Reading an Arginine Loop: Binder Design Against Holo-ACP Synthase

The most distinctive feature of this site is an arginine in a target loop, preceded by a glutamate and a lysine and followed by a tyrosine. Opposite charges sit almost side by side there, so a binder must match each one. Next to the loop lies a much greasier surface of target strands. The target is holo-[acyl-carrier-protein] synthase from Mollicutes, an enzyme that attaches the phosphopantetheine arm to acyl carrier protein. The binder is a 74-residue minibinder.

Everything below is computed, not measured: a structure prediction model supplies the poses, and its interface score, not an assay, sorts the variants.

Target sequence: MSNVGIDIIEIKRIKLSDKFINKILHEDEIQIIKTFNSTKRKKEFLAGRWAAKESIQKIFDEKISMSKINIGYKNEKPTIFNVELRNVSLSISHEKRYCVAVAIVSNQSGG
Starting binder: GSVRFFIARGHPFYFYFPPKSPEELKEDIESLQRLLKEVEKIENPEMREAARIILEEFLEETKKELEKLEKKEQ

In silico complex, binder last:
Amino acid sequence: MSNVGIDIIEIKRIKLSDKFINKILHEDEIQIIKTFNSTKRKKEFLAGRWAAKESIQKIFDEKISMSKINIGYKNEKPTIFNVELRNVSLSISHEKRYCVAVAIVSNQSGG
Amino acid sequence: GSVRFFIARGHPFYFYFPPKSPEELKEDIESLQRLLKEVEKIENPEMREAARIILEEFLEETKKELEKLEKKEQ
């Protein structure tokens, strides 16, 4: 059986305050956002990570602190590095003004 | 096994968004149509279908809101 979480975020609504960034992003993700040279790229990144983490939160009854979720890159695709979330698959899609994230828990049935 | 979809319309940040103008709603419709094209690139079919469903619902609600505002202008 599978649970799915989805979240949609309007990118322009993102504020790049340090307080908000520290609440949402893992320290490794903070290092990534620092490499971007434009506000647009920073907002897009933060919106995508927030949508992803909201999607993950909707799967589980126990809330995981968003700053503890570490989403990096593997083969240039966003990937959750937390070992406790290894059964969660993630996709982040965006266009100019909106992004959507989908998180799904794959069941491990041997069927 | 059962599949459960929890589809929530997460707004970034908590904001109460100000009412959108008809022009902003038209821009949103165009954006959602572009986003629908982007989600077709999702490789996992279950993820792709879930994204398509929620975006189509969001698009329809946005069109209804636009129609509602345009009737009030009459």

The arginine is target R97. In the starting design, binder D28 forms a salt bridge with it, while binder R34 pairs with target E95. Elsewhere on helix 1, binder K20 and E24 pair with target E10 and K12. On helix 2, binder M47, I54, L55 and F58 cover target strand residues, including I6, I8 and V102. Each variant below is compared with the incumbent, the best design so far.

1. The first variant combines G10A, V39M and M47I, and it is far less likely to bind, by the model. In the incumbent, binder G10 has no lasting target contact, V39 lightly meets target S93 and V100, and M47 covers target S89, L90, S91, V102 and I104. The variant gets no trustworthy placement, so its new contacts can't be read, and the three mutations can't be separated. The incumbent stays.

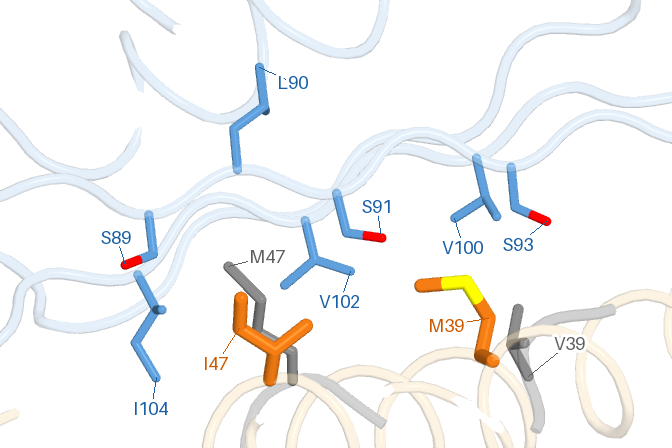
Binder mutations V39M and M47I, old side chains gray and new ones orange, near target S89, L90, S91, S93, V100, V102 and I104 in blue. Throughout, dashed lines are the polar contacts of just the one model drawn; the text counts only contacts that most of the models share.

2. S31R changes one residue on binder helix 1, and computed binding falls sharply. S31 hydrogen-bonds to target R97 and rests against R97 and Y98. The model finds no reliable pose for the arginine version. A likely reason is charge: the mutation brings a second positive group towards R97. The serine stays.

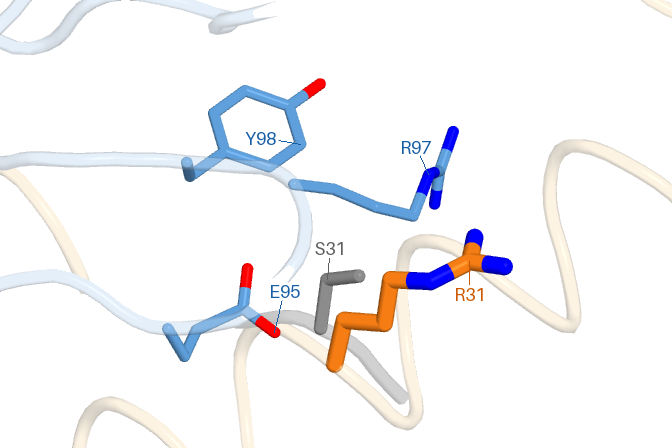
Binder mutation S31R, laid onto the earlier design's pose, with target E95, R97 and Y98.

3. A8F, on the binder's first strand, is a better predicted binder and becomes the incumbent. A8 only grazes target D7, whereas F8 lies against target V4. The pose also shifts: binder H11 gains target S2, and F13 trades target F20 for G5 and I6, while F15 lets go of target R13 and K15. The larger hydrophobic side chain probably helps by covering V4, though the shift may contribute too.

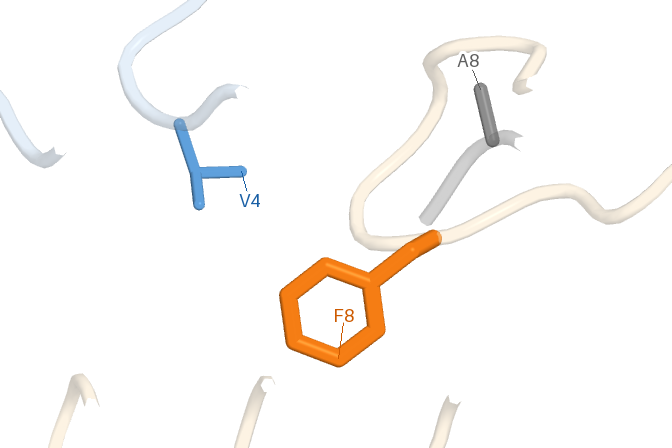
Binder mutation A8F, with the old binder laid onto the new pose, beside target V4.

4. A51M, on binder helix 2, is predicted to bind more weakly. A51 lightly touches target I6 and V102; M51 reaches S91, V100, A101 and V102. Yet its neighbours rearrange: binder I42 loses target S91, M47 gains it, and L55 swaps target I8 for V100. The added bulk may be more than this spot can take without disturbing the residues around it. A51 is kept.

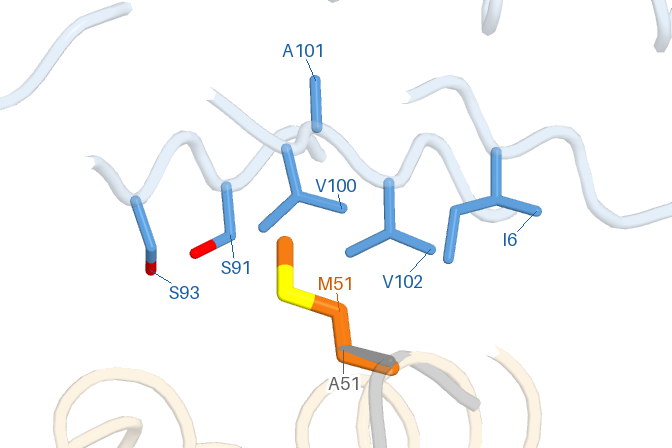
Binder mutation A51M near target I6, S91, S93, V100, A101 and V102.

5. I7L, on the first strand, leaves computed binding about where it was. Neither side chain makes a lasting contact with the target, and the two are similar in size and greasiness, which fits the flat result. The incumbent keeps I7.

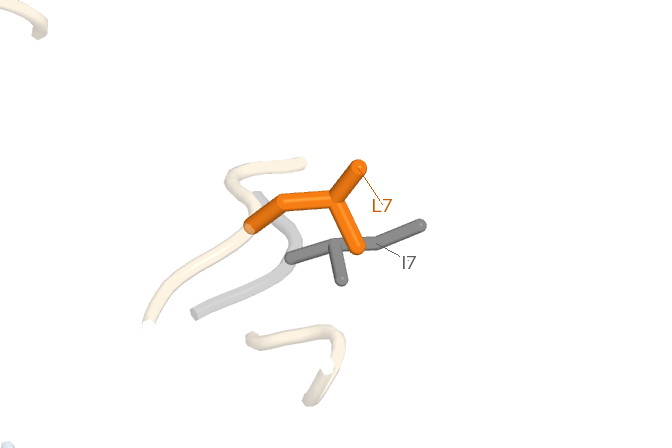
Binder mutation I7L, with no target residue close enough to be drawn.

6. F6Y, A50G and A51M together make a much poorer predicted binder. Position 6 has no lasting target contact before or after. A50 brushes target V4, I6 and V102, and G50 only I6. M51 again spreads over target S91, V100, A101 and V102, while binder L35 loses S93 and L55 loses I8. Binder E27 does gain a salt bridge with target R97. Crowding at 51 may contribute, as A51M alone also scores worse, but the extra damage can't be assigned. None of the three is carried forward.

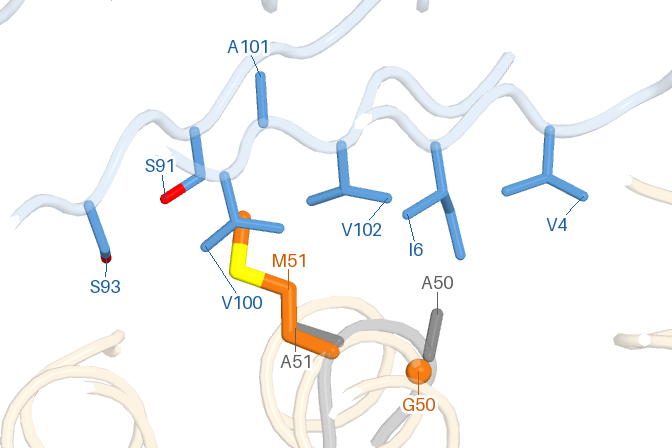
Binder mutations A50G and A51M near target V4, I6, S91, S93, V100, A101 and V102.

7. D28R, L35M and E38T, all on binder helix 1, send predicted binding down by a large margin. D28 has a salt bridge with target R97 and a hydrogen bond to Y98, though it also sits near the acidic E10. L35 covers target S93, H94, E95, Y98 and V100, and E38 lightly meets S93, H94 and E95. No dependable pose emerges. Placing an arginine where an acid paired with R97 is a plausible cause, but the group hides each share. The incumbent stands.

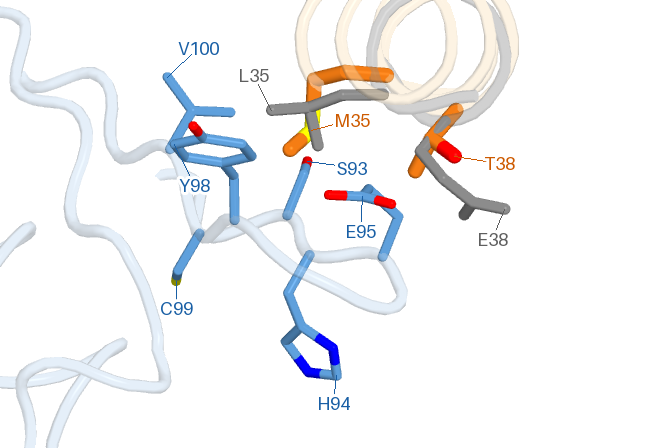
Binder mutations L35M and E38T near target S93, H94, E95, Y98, C99 and V100.

8. F13I, A51E and F58W come out as a weaker predicted binder. F13 touches target V4, G5, I6 and K58; I13 keeps only V4 and I6. E51 hydrogen-bonds to target S91 and S93 and lies against V102, and W58 stays on I8 as F58 did. Binder L55 loses I8. At 51, a side chain larger than alanine again accompanies a poorer result, though here it isn't isolated. All three mutations are dropped.

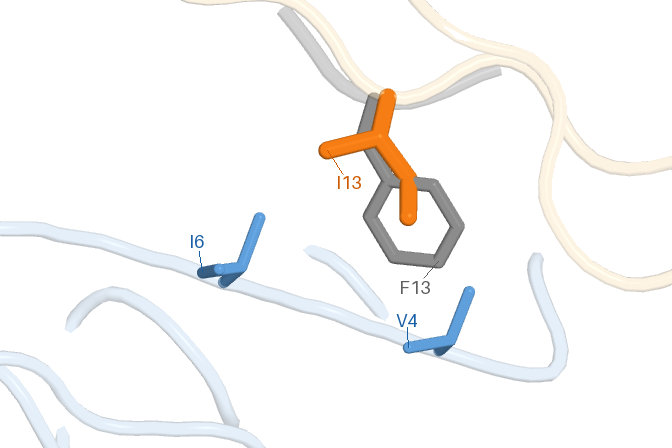
Binder mutation F13I, with the old binder laid onto the new pose, near target V4 and I6.

9. R9W, R34Y and I42T together are far less likely to bind, by the model. R9 lightly touches target V4, R34 forms a salt bridge with target E95, and I42 rests on target S91. The variant has no pose worth reading. Tyrosine can't replace arginine's positive charge opposite E95, which may matter, but the other two changes are tangled up with it. The incumbent is unchanged.

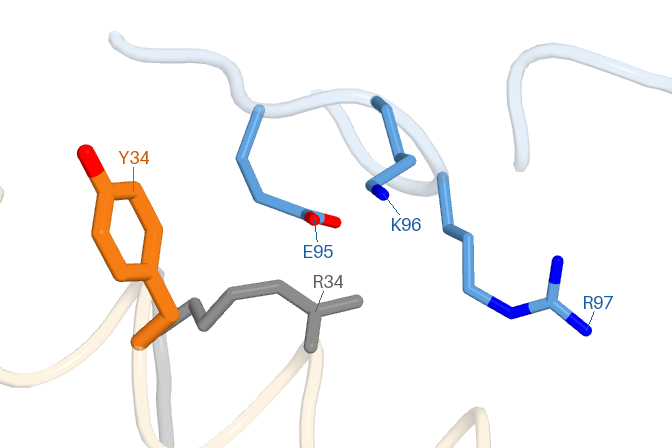
Binder mutation R34Y near target E95, K96 and R97.

10. F6Y, F13V and S31D together raise computed binding, and all three are carried forward. Y6, like F6, has no lasting target contact. V13 touches its surroundings more lightly than F13 did, while binder F8 adds target I6. D31's side chain hydrogen-bonds to the backbone of target K96, R97 and Y98, although it sits near the like-charged E95. An acid beside K96 and R97 is a reasonable explanation, but no variant isolates it from the other two mutations.

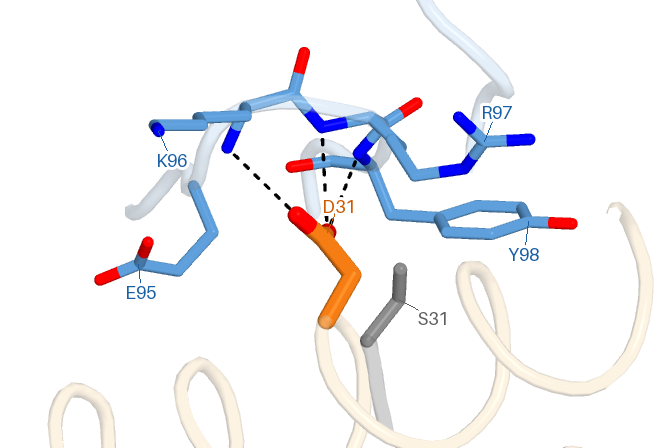
Binder mutation S31D near target E95, K96, R97 and Y98.

11. V39A, a single change on binder helix 1, makes a far poorer predicted binder. V39 has only slight contact with target S93 and V100, and A39 has none that lasts. Some hydrophobic cover is lost, but so small a contact doesn't explain so large a drop. The valine stays.

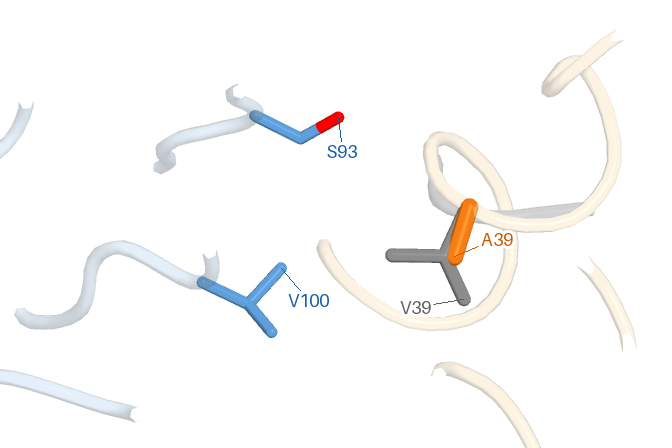
Binder mutation V39A near target S93 and V100.

12. E46D, on binder helix 2, sharply lowers computed binding. E46 just grazes target V4, and the aspartate version gets no trustworthy pose. The charge is the same and the side chain only slightly shorter, so the contacts offer no good explanation. E46 remains.

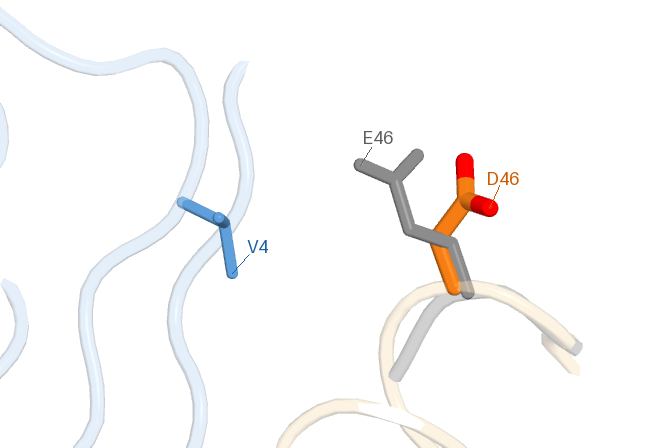
Binder mutation E46D, laid onto the earlier design's pose, near target V4.

13. Y16I, I42V and A50G together are predicted to bind much more weakly. Y16 lies against target R13, I42 lightly meets S91 and S93, and A50 brushes V4, I6 and V102. With no reliable pose, the loss can't be divided among them, and all three original residues stay.

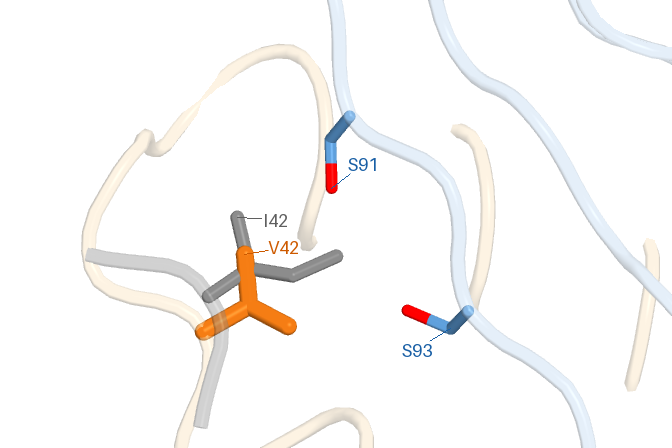
Binder mutation I42V, laid onto the earlier design's pose, near target S91 and S93.

14. I54A, on binder helix 2, is a poorer predicted binder. I54 covers target I6 and I8, while A54 reaches only I6. Binder L35 gains target C99, but P12 loses its backbone hydrogen bond to target K58. The smaller side chain probably leaves I8 less well covered. The isoleucine is kept.

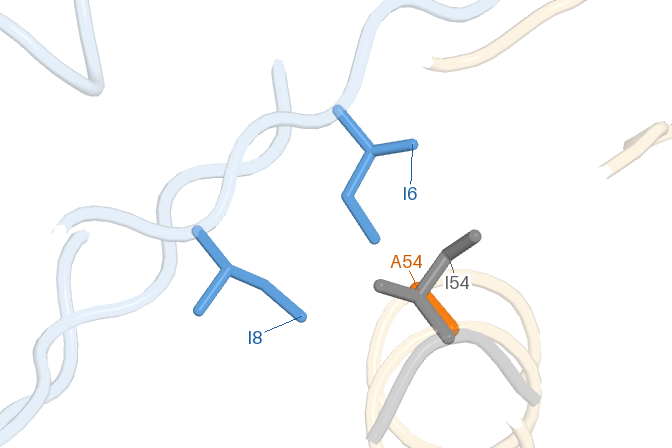
Binder mutation I54A near target I6 and I8.

15. I7L, P12K and E38K together are more likely to bind, by the model, and become the incumbent. Position 7 still has no lasting target contact, and residue 12 keeps its backbone hydrogen bond to target K58. E38 sits against the like-charged target E95; K38 forms a salt bridge with it and hydrogen-bonds to the backbone of H94. Turning repulsion into attraction is the likeliest help, but the gain belongs to the set.

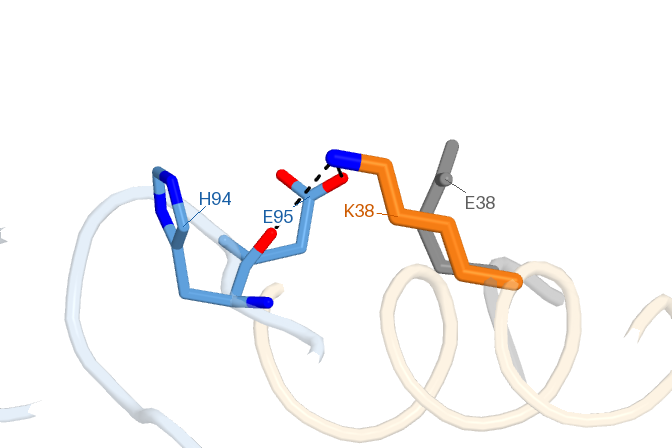
Binder mutation E38K near target H94 and E95.

16. E46D, K64E and L69A leave predicted binding about the same. D46 rests on target I104 as E46 did, and neither 64 nor 69 has a lasting target contact before or after, which fits the small effect. Why E46D costs so much in the earlier background but not here is unclear. The incumbent stays.

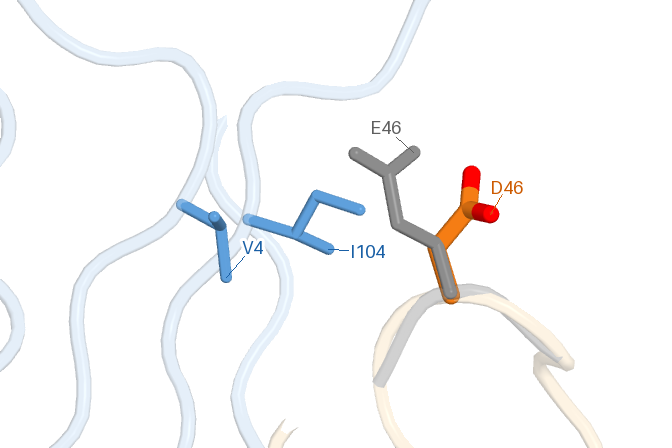
Binder mutation E46D near target V4 and I104.

The overall best is therefore the design carrying F6Y, I7L, A8F, P12K, F13V, S31D and E38K, predicted to bind far better than the start.

Final binder: GSVRFYLFRGHKVYFYFPPKSPEELKEDIEDLQRLLKKVEKIENPEMREAARIILEEFLEETKKELEKLEKKEQ

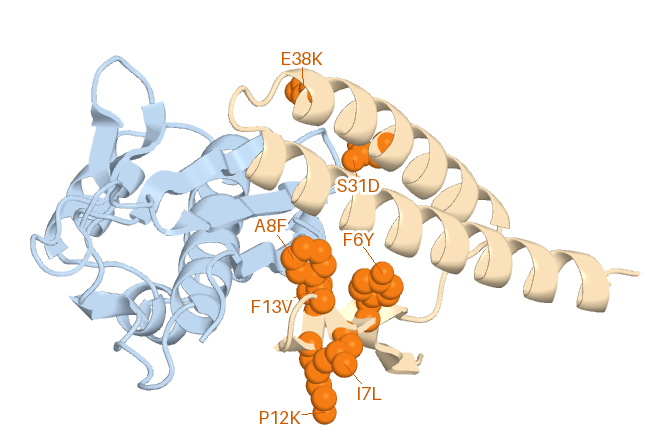
The whole final complex, target pale blue and binder pale orange, with side chains that differ from the start as orange spheres.

What does this target want from a binder? Around its loop, the predictions favor matched charge. Binder D28 and E27 pair with target R97, and R34 and K38 pair with E95. Position 31 suits an acid better than an arginine, though aspartate's benefit was seen only alongside other mutations, as was that of lysine at 38. Binder K20 and E24, which pair with target E10 and K12, were never varied.

Against the target strands, the predictions favor hydrophobic cover: phenylalanine at binder position 8, isoleucine at 54, and the existing M47, L55 and F58, although those last three have no single-mutation test. Valine at 39 looks important for reasons its contacts don't show. Position 51 seems to want a small residue, since both methionine and glutamate accompany weaker predictions.

The things to avoid are positive charge facing R97, extra bulk at 51 and trimming at 54. Positions 13 and 46 remain open questions, because their results depend on the mutations or background around them.